# Nanobody variants against a BadM/Rrf2 regulator

The target is a BadM/Rrf2 family transcriptional regulator, possibly one domain of it. Its binding site spans helices and loops, mixing small nonpolar residues with acidic ones.

Target sequence: MRITSKIDYAVRLAAELAAAYPSGDWVKADDLARAQDVPAQYVLGLVNTLKQAGLVVTHRGAGGGAKLALPPDRVPVADVIRAIDGPLASVGGTHVEDVEYRGSAVAVRDVWVGLRAAMRSVLDTVSLADVVAGELPPSVAGLIADDDAWRTRPNRRDTRPRGASSDSVTSA

Starting nanobody: QLQLVESGGGLVQAGGSLRLSCTASGSTRLMGWFRQGPGKEREFVAYIWVRTGYTYYADSVKGRFTISRDNAKNTLYLQMNSLKSEDTAVYYCAATDRENQTFDVWGKGTRVTVSS

Predicted structure:
Amino acid sequence: MRITSKIDYAVRLAAELAAAYPSGDWVKADDLARAQDVPAQYVLGLVNTLKQAGLVVTHRGAGGGAKLALPPDRVPVADVIRAIDGPLASVGGTHVEDVEYRGSAVAVRDVWVGLRAAMRSVLDTVSLADVVAGELPPSVAGLIADDDAWRTRPNRRDTRPRGASSDSVTSA
Amino acid sequence: QLQLVESGGGLVQAGGSLRLSCTASGSTRLMGWFRQGPGKEREFVAYIWVRTGYTYYADSVKGRFTISRDNAKNTLYLQMNSLKSEDTAVYYCAATDRENQTFDVWGKGTRVTVSS
Repeated sequence: MRITSKIDYAVRLAAELAAAYPSGDWVKADDLARAQDVPAQYVLGLVNTLKQAGLVVTHRGAGGGAKLALPPDRVPVADVIRAIDGPLASVGGTHVEDVEYRGSAVAVRDVWVGLRAAMRSVLDTVSLADVVAGELPPSVAGLIADDDAWRTRPNRRDTRPRGASSDSVTSA
Repeated sequence: QLQLVESGGGLVQAGGSLRLSCTASGSTRLMGWFRQGPGKEREFVAYIWVRTGYTYYADSVKGRFTISRDNAKNTLYLQMNSLKSEDTAVYYCAATDRENQTFDVWGKGTRVTVSS
């Protein structure tokens, strides 16, 4: 899975709506854009996508805006990602458990199923409430306590000091 | 059992300032202030997510009131500036230490009276 700009913006907007949820207020699109530094051109489309997924409700007019449709503790981060980009992992639009491999590649399906399970163990476990409270579940807090988690792995083909972070960690 | 104790209420002239305090007896995730004016329903004033520091204000107080917290003392503050007669109310501290977003523990309140 790759964390695209669209996914990142959607998670930021959802976090802002979660932080405002206790107020009961509608949050305006301009306020969302400003609070999370999301380009204004993306905000309404992302809010509408989240609405279509049942994660957000909207109201028009003066005093209107957006809210989460569910309490933040009932919205995993994975649900926001799935609303934007579909399944956490797939191979050419096929669910990872349904891809056929053969010969020397027969175990590759198991690798992808394991990858999806690892992604779910983080993304389905962390709620928007955990994010806005700043209190991640112990299993996830344990992962980021390791100093190695904070280091970028070098690319074997890149022998120069360059920010060649991969843009291609895609779907889970 | 989480308990909340407010203090700092009193009589103040319009345009004046007052600071409310609320001490919590245990850990909290979300803390806030509500108020109930004479003959009115209780209304939201401001809240803070304790660990991230995110603050949210009702439109009627934005720019005039500041919510803050002293983590070492486990104490919530509401700094009220440019007070108006319509700010007259009993102010309640509210909190939760649960993962839901429901204020489920309430203080007894402290009275603020703004005279013209």

All structures and binding outcomes here are computed, and none has been measured. Numbering runs sequentially along each chain and follows no antibody scheme. Every replacement is made in the nanobody and compared with the template, the best design so far.

## Trial 1: W49->F

Problem: W49 touches target A19, P22, V132 and A133 and hydrogen-bonds to the A19 backbone. True or false: W49->F is predicted to outperform the template.

Solution: True, and this variant becomes the template. F49 keeps only the contacts with target V132 and A133. The smaller ring may fit more easily, though the contacts alone do not explain the gain.

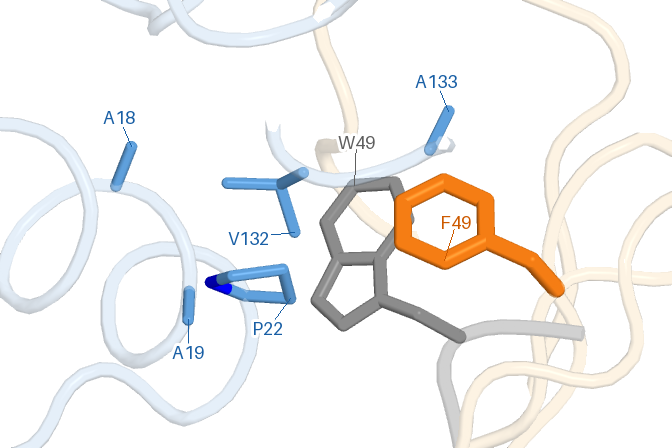
W49->F beside target A19, V132 and A133, with the old side chain gray, the new one orange and target residues blue. Here and below, any dashes link polar atoms that lie close in one sampled model; the description keeps to bonds found in a majority of the models.

## Trial 2: Y56->F

Problem: Y56 rests against target A19 and A20. What is the likely effect of Y56->F?

Solution: A predicted loss in binding, so Y56 stays. F56 touches the same alanines, while binder F49 loses target A133. The hydroxyl may matter because it can reach target D25, as it does in the starting model.

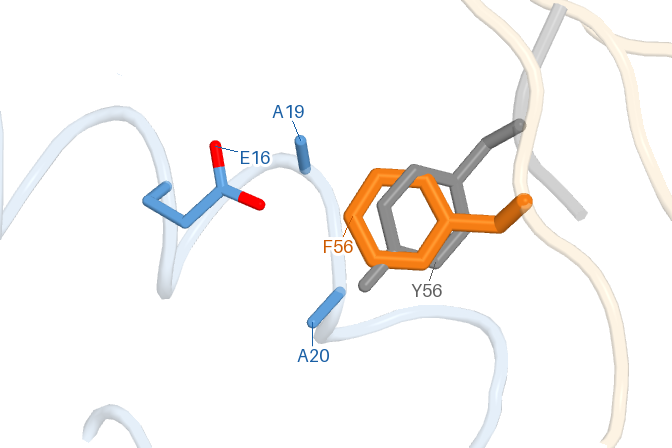
Y56->F near target E16, A19 and A20.

## Trial 3: F49->Y

Problem: F49 lies against target V132 and A133. How does F49->Y affect the bound state?

Solution: Its predicted stability is about the same, and F49 stays. Y49 touches target A19 and V132 and hydrogen-bonds to the A19 backbone. Binder R51 trades its salt bridge with target E135 for a backbone bond to G134, so gains and losses may cancel.

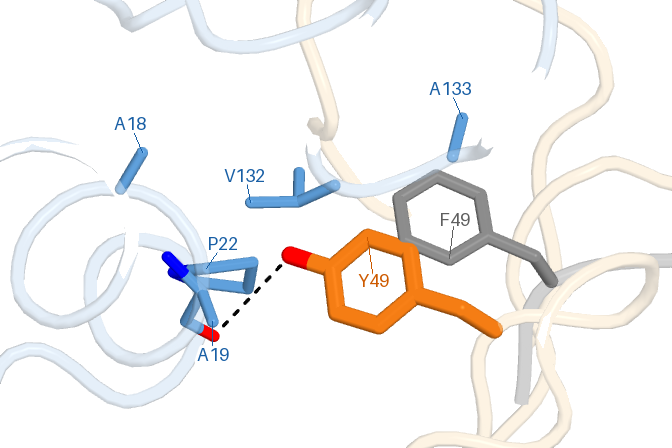
F49->Y among target A19, V132 and A133.

## Trial 4: Y47->F + Y56->D + Q101->N

Problem: Y47 hydrogen-bonds to the target's A19 backbone and touches P22, Y56 contacts target A19 and A20, and Q101 bonds to the target's A129 backbone. Is the effect of Y47->F + Y56->D + Q101->N on affinity positive, negative or null?

Solution: Strongly negative in the prediction, so the template stands. No reliable bound arrangement emerges. Removing the Y47 hydroxyl or placing an acid near target D25 could hurt, but no single replacement can be blamed.

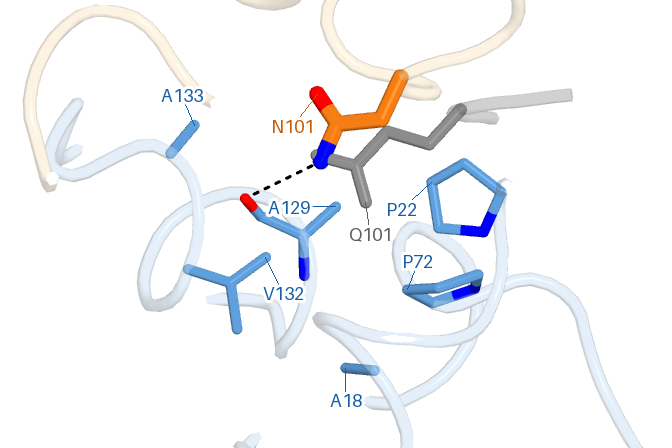
Q101->N near target P22, P72 and A129.

## Trial 5: Y54->H

Problem: Y54 leans on target V132. Is Y54->H likely to reinforce the interaction?

Solution: No, it is predicted to undermine it severely, and Y54 stays. The variant cannot be placed confidently on the target. Histidine may be too small and polar for this nonpolar patch.

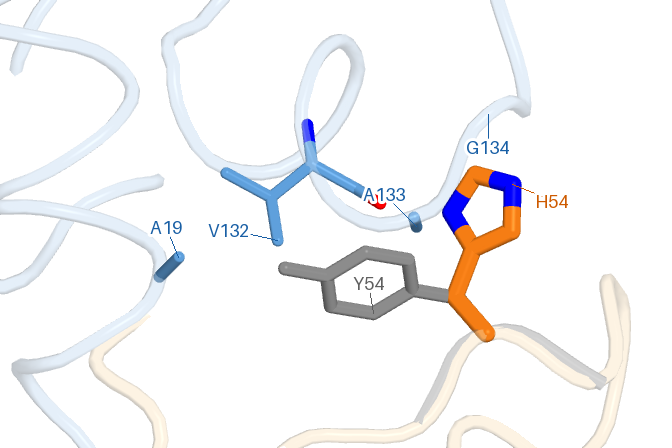
Y54->H overlaid on the template's pose, near target A19 and V132.

## Trial 6: E99->R

Problem: E99 only grazes target D73 and A129. Does the E99->R variant hold onto the target as well as before?

Solution: Yes, it is predicted to hold even better, and it becomes the template. R99 forms a salt bridge with target D130, hydrogen-bonds to S127 and touches D73. Reversing the charge probably turns repulsion from this acidic patch into attraction.

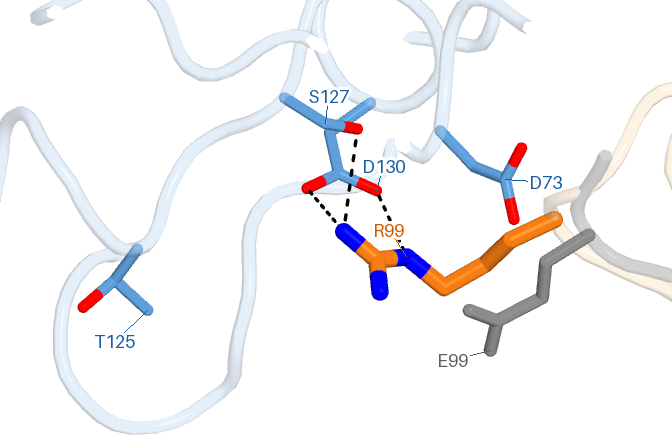
E99->R beside target D73, S127 and D130.

## Trial 7: Y56->R + Q101->T + T102->E

Problem: Y56 now touches target A20 and S23 and hydrogen-bonds to D25. Q101 meets target P22, P72 and the A18 backbone, while T102 has no lasting contact. True or false: Y56->R + Q101->T + T102->E is expected to outperform the template.

Solution: True, and all three are carried forward. R56 keeps the packing, hydrogen-bonds to target S23 and forms a salt bridge with D25. T101 sits against target P72 and A129, and E102 has no steady partner. The new charge pair plausibly helps, but its share cannot be separated.

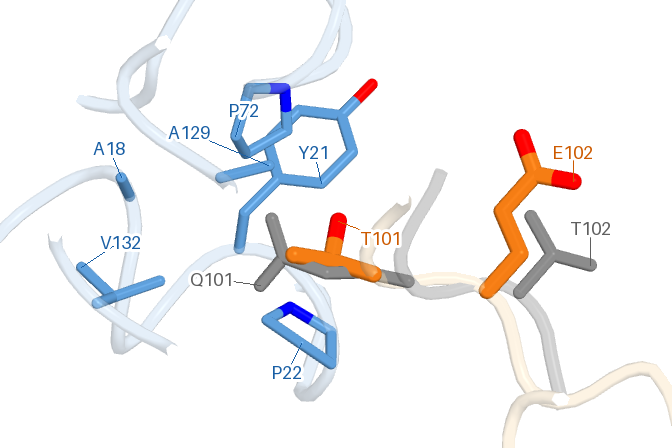
Q101->T + T102->E with target P22, P72 and A129.

## Trial 8: Y47->R + F49->K + Y54->W

Problem: Y47 bonds to the backbone of target A19 and A20, F49 covers target A19 and V132, and Y54 also touches that A19. What is the likely effect of Y47->R + F49->K + Y54->W?

Solution: A large predicted loss in binding, so the template is kept. The model finds no convincing complex. Two flexible, charged side chains may suit this nonpolar surface poorly, though the bulkier W54 could also contribute.

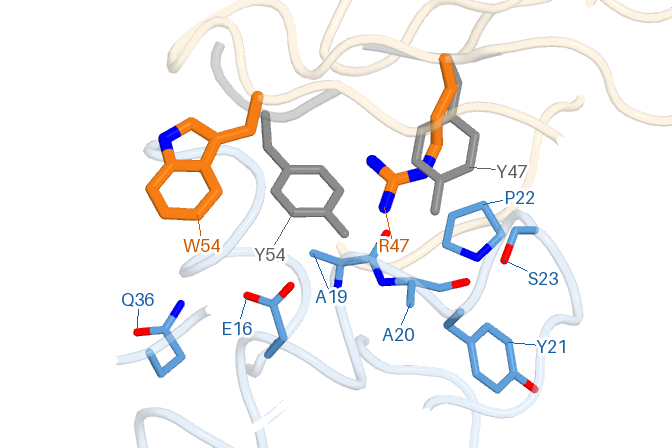
Y47->R + Y54->W overlaid on the template's pose, near target E16, A19, A20 and P22.

## Trial 9: F49->Y

Problem: In the current template, F49 contacts target A19 and V132. How does F49->Y affect the bound state here?

Solution: It is predicted to be destabilised, so F49 remains. Y49 has the same partners but lacks the hydrogen bond seen in trial 3, and binder N100 loses target D73. An unpaired hydroxyl may explain why a previously neutral replacement now carries a cost.

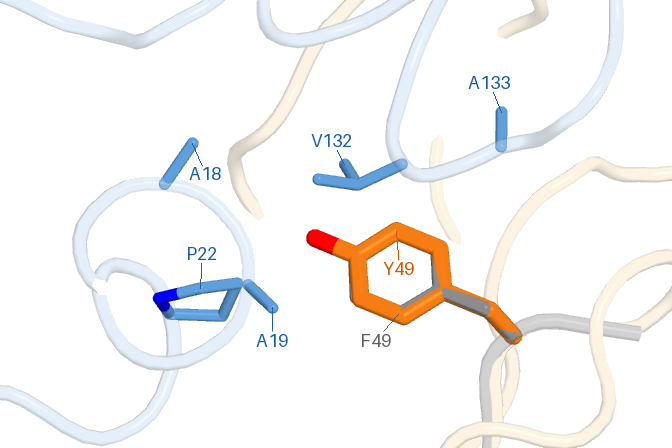
F49->Y beside target A19, P22 and V132.

## Trial 10: F49->I

Problem: The F49 ring spans target A19 and V132. Is the effect of F49->I on affinity positive, negative or null?

Solution: The computed effect is sharply negative, and F49 is retained. No trustworthy pose is found. Isoleucine is also nonpolar, which suggests that the ring's flat shape and reach matter.

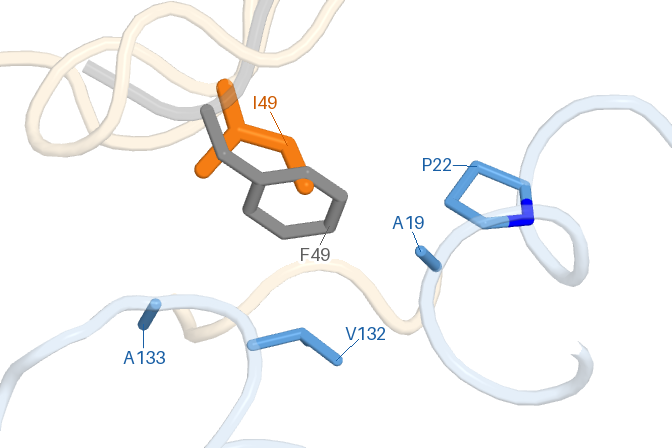
F49->I near target A19, V132 and A133.

## Trial 11: R99->Y

Problem: R99 forms a salt bridge with target D130. Is R99->Y likely to reinforce the interaction?

Solution: No, predicted binding is far weaker, and R99 stays. Y99 merely brushes target D73 and A129, and the salt bridge is gone. Together with trial 6, this suggests that positive charge is valuable here, beyond simply removing an acid.

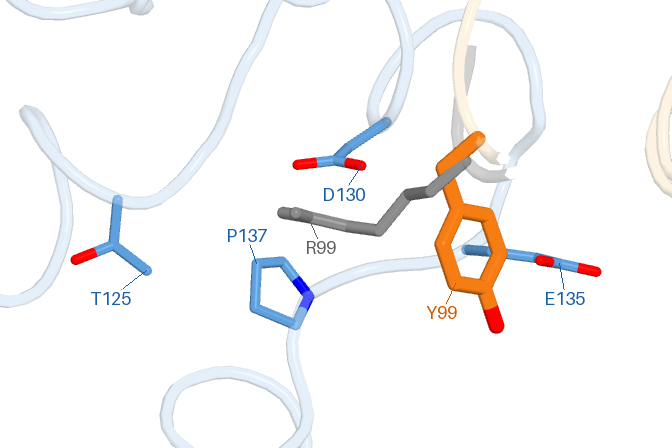
R99->Y near target T125, D130 and E135.

## Trial 12: T101->P

Problem: T101 touches target P72 and A129. Does the T101->P variant hold on as well as before?

Solution: Yes, about as well in the prediction, and the template is unchanged. P101 keeps only target P72. Binder R29 loses contacts, including a salt bridge with target D130, while binder L30, T52 and R99 gain packing that may compensate.

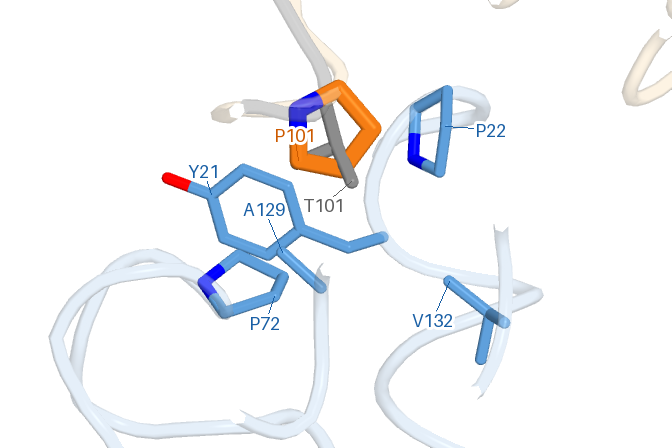
T101->P beside target P72 and A129.

## Trial 13: L30->M

Problem: L30 scarcely reaches target P22. True or false: L30->M is predicted to outperform the template.

Solution: False, it is expected to underperform, so L30 stays. M30 does settle against target P22, but binder N100 loses target D73. The longer side chain may gain its contact by disturbing another binder loop.

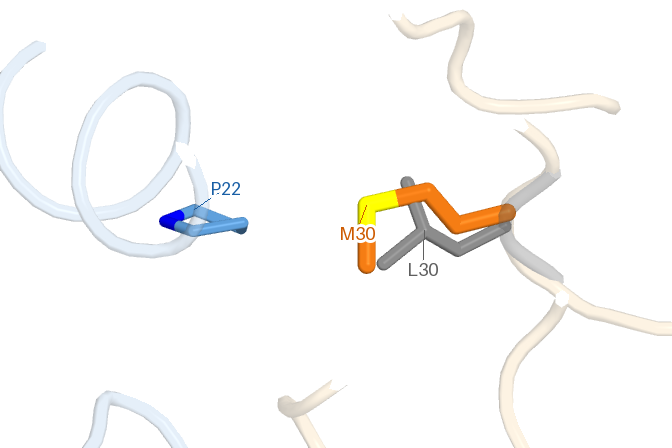
L30->M next to target P22.

## Trial 14: R56->W

Problem: R56 touches target A20, hydrogen-bonds to S23 and forms a salt bridge with D25. What is the likely effect of R56->W?

Solution: A loss in predicted binding, so R56 remains. W56 contacts target A20, S23 and V27 and hydrogen-bonds to S23 and D25, while binder R29 loses some contacts. Broader packing apparently cannot replace the charge pair.

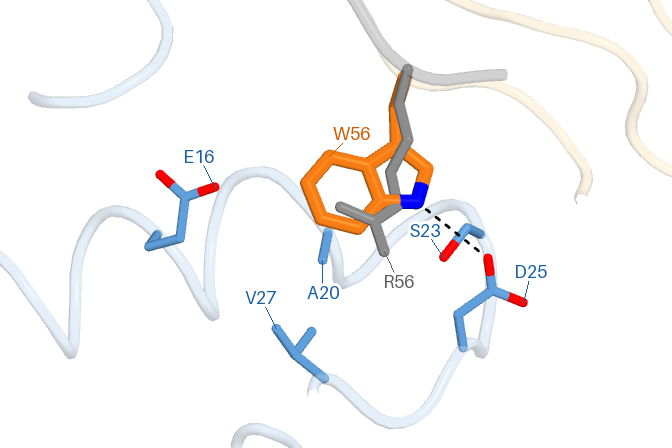
R56->W among target A20, S23, D25 and V27.

## Trial 15: Y47->A

Problem: Y47 lies against target P22 and S23 and hydrogen-bonds to the backbone of A19 and A20. How does Y47->A affect the bound state?

Solution: The modelled bound state is greatly destabilised, and Y47 is kept. A47 makes no persistent contact, although binder F103 now reaches target P22. Losing both ring and hydroxyl probably removes a central anchor.

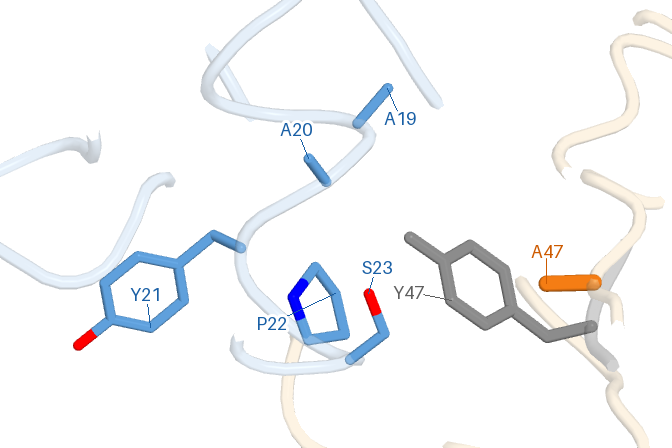
Y47->A beside target A19, A20, P22 and S23.

## What this target wants from a binder

The best design comes from trial 7. It carries W49->F + Y56->R + E99->R + Q101->T + T102->E and is predicted to bind far better than the start.

Final nanobody: QLQLVESGGGLVQAGGSLRLSCTASGSTRLMGWFRQGPGKEREFVAYIFVRTGYTRYADSVKGRFTISRDNAKNTLYLQMNSLKSEDTAVYYCAATDRRNTEFDVWGKGTRVTVSS

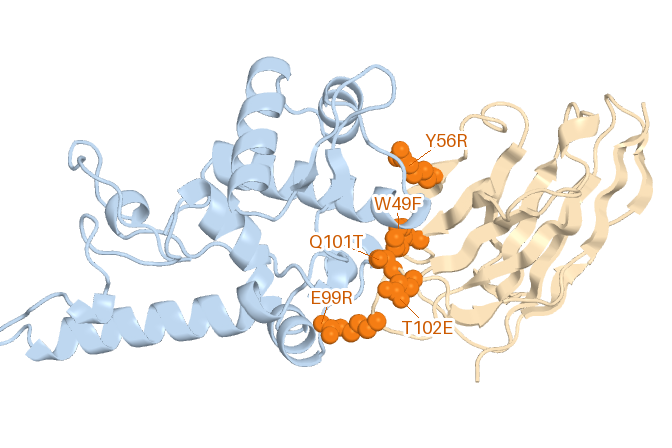
The final complex, with the target pale blue, the binder pale orange and side chains that differ from the start as orange spheres.

The predictions favor an aromatic core over target A19, P22 and V132: tyrosine at binder position 47 to reach the target backbone, phenylalanine at 49 and tyrosine at 54. Around it they favor positive charges, with binder R56 facing target D25 and binder R99 facing target D130. Binder R29, never varied, also pairs with target D130 and E135. Binder position 101 accepts threonine or proline against target P72.

The predictions argue against removing the core rings, using histidine at 54, replacing R56 or R99 with a neutral aromatic, or putting methionine at 30. Extra contact alone, as with tryptophan at 49 or 56, does not ensure better predicted binding.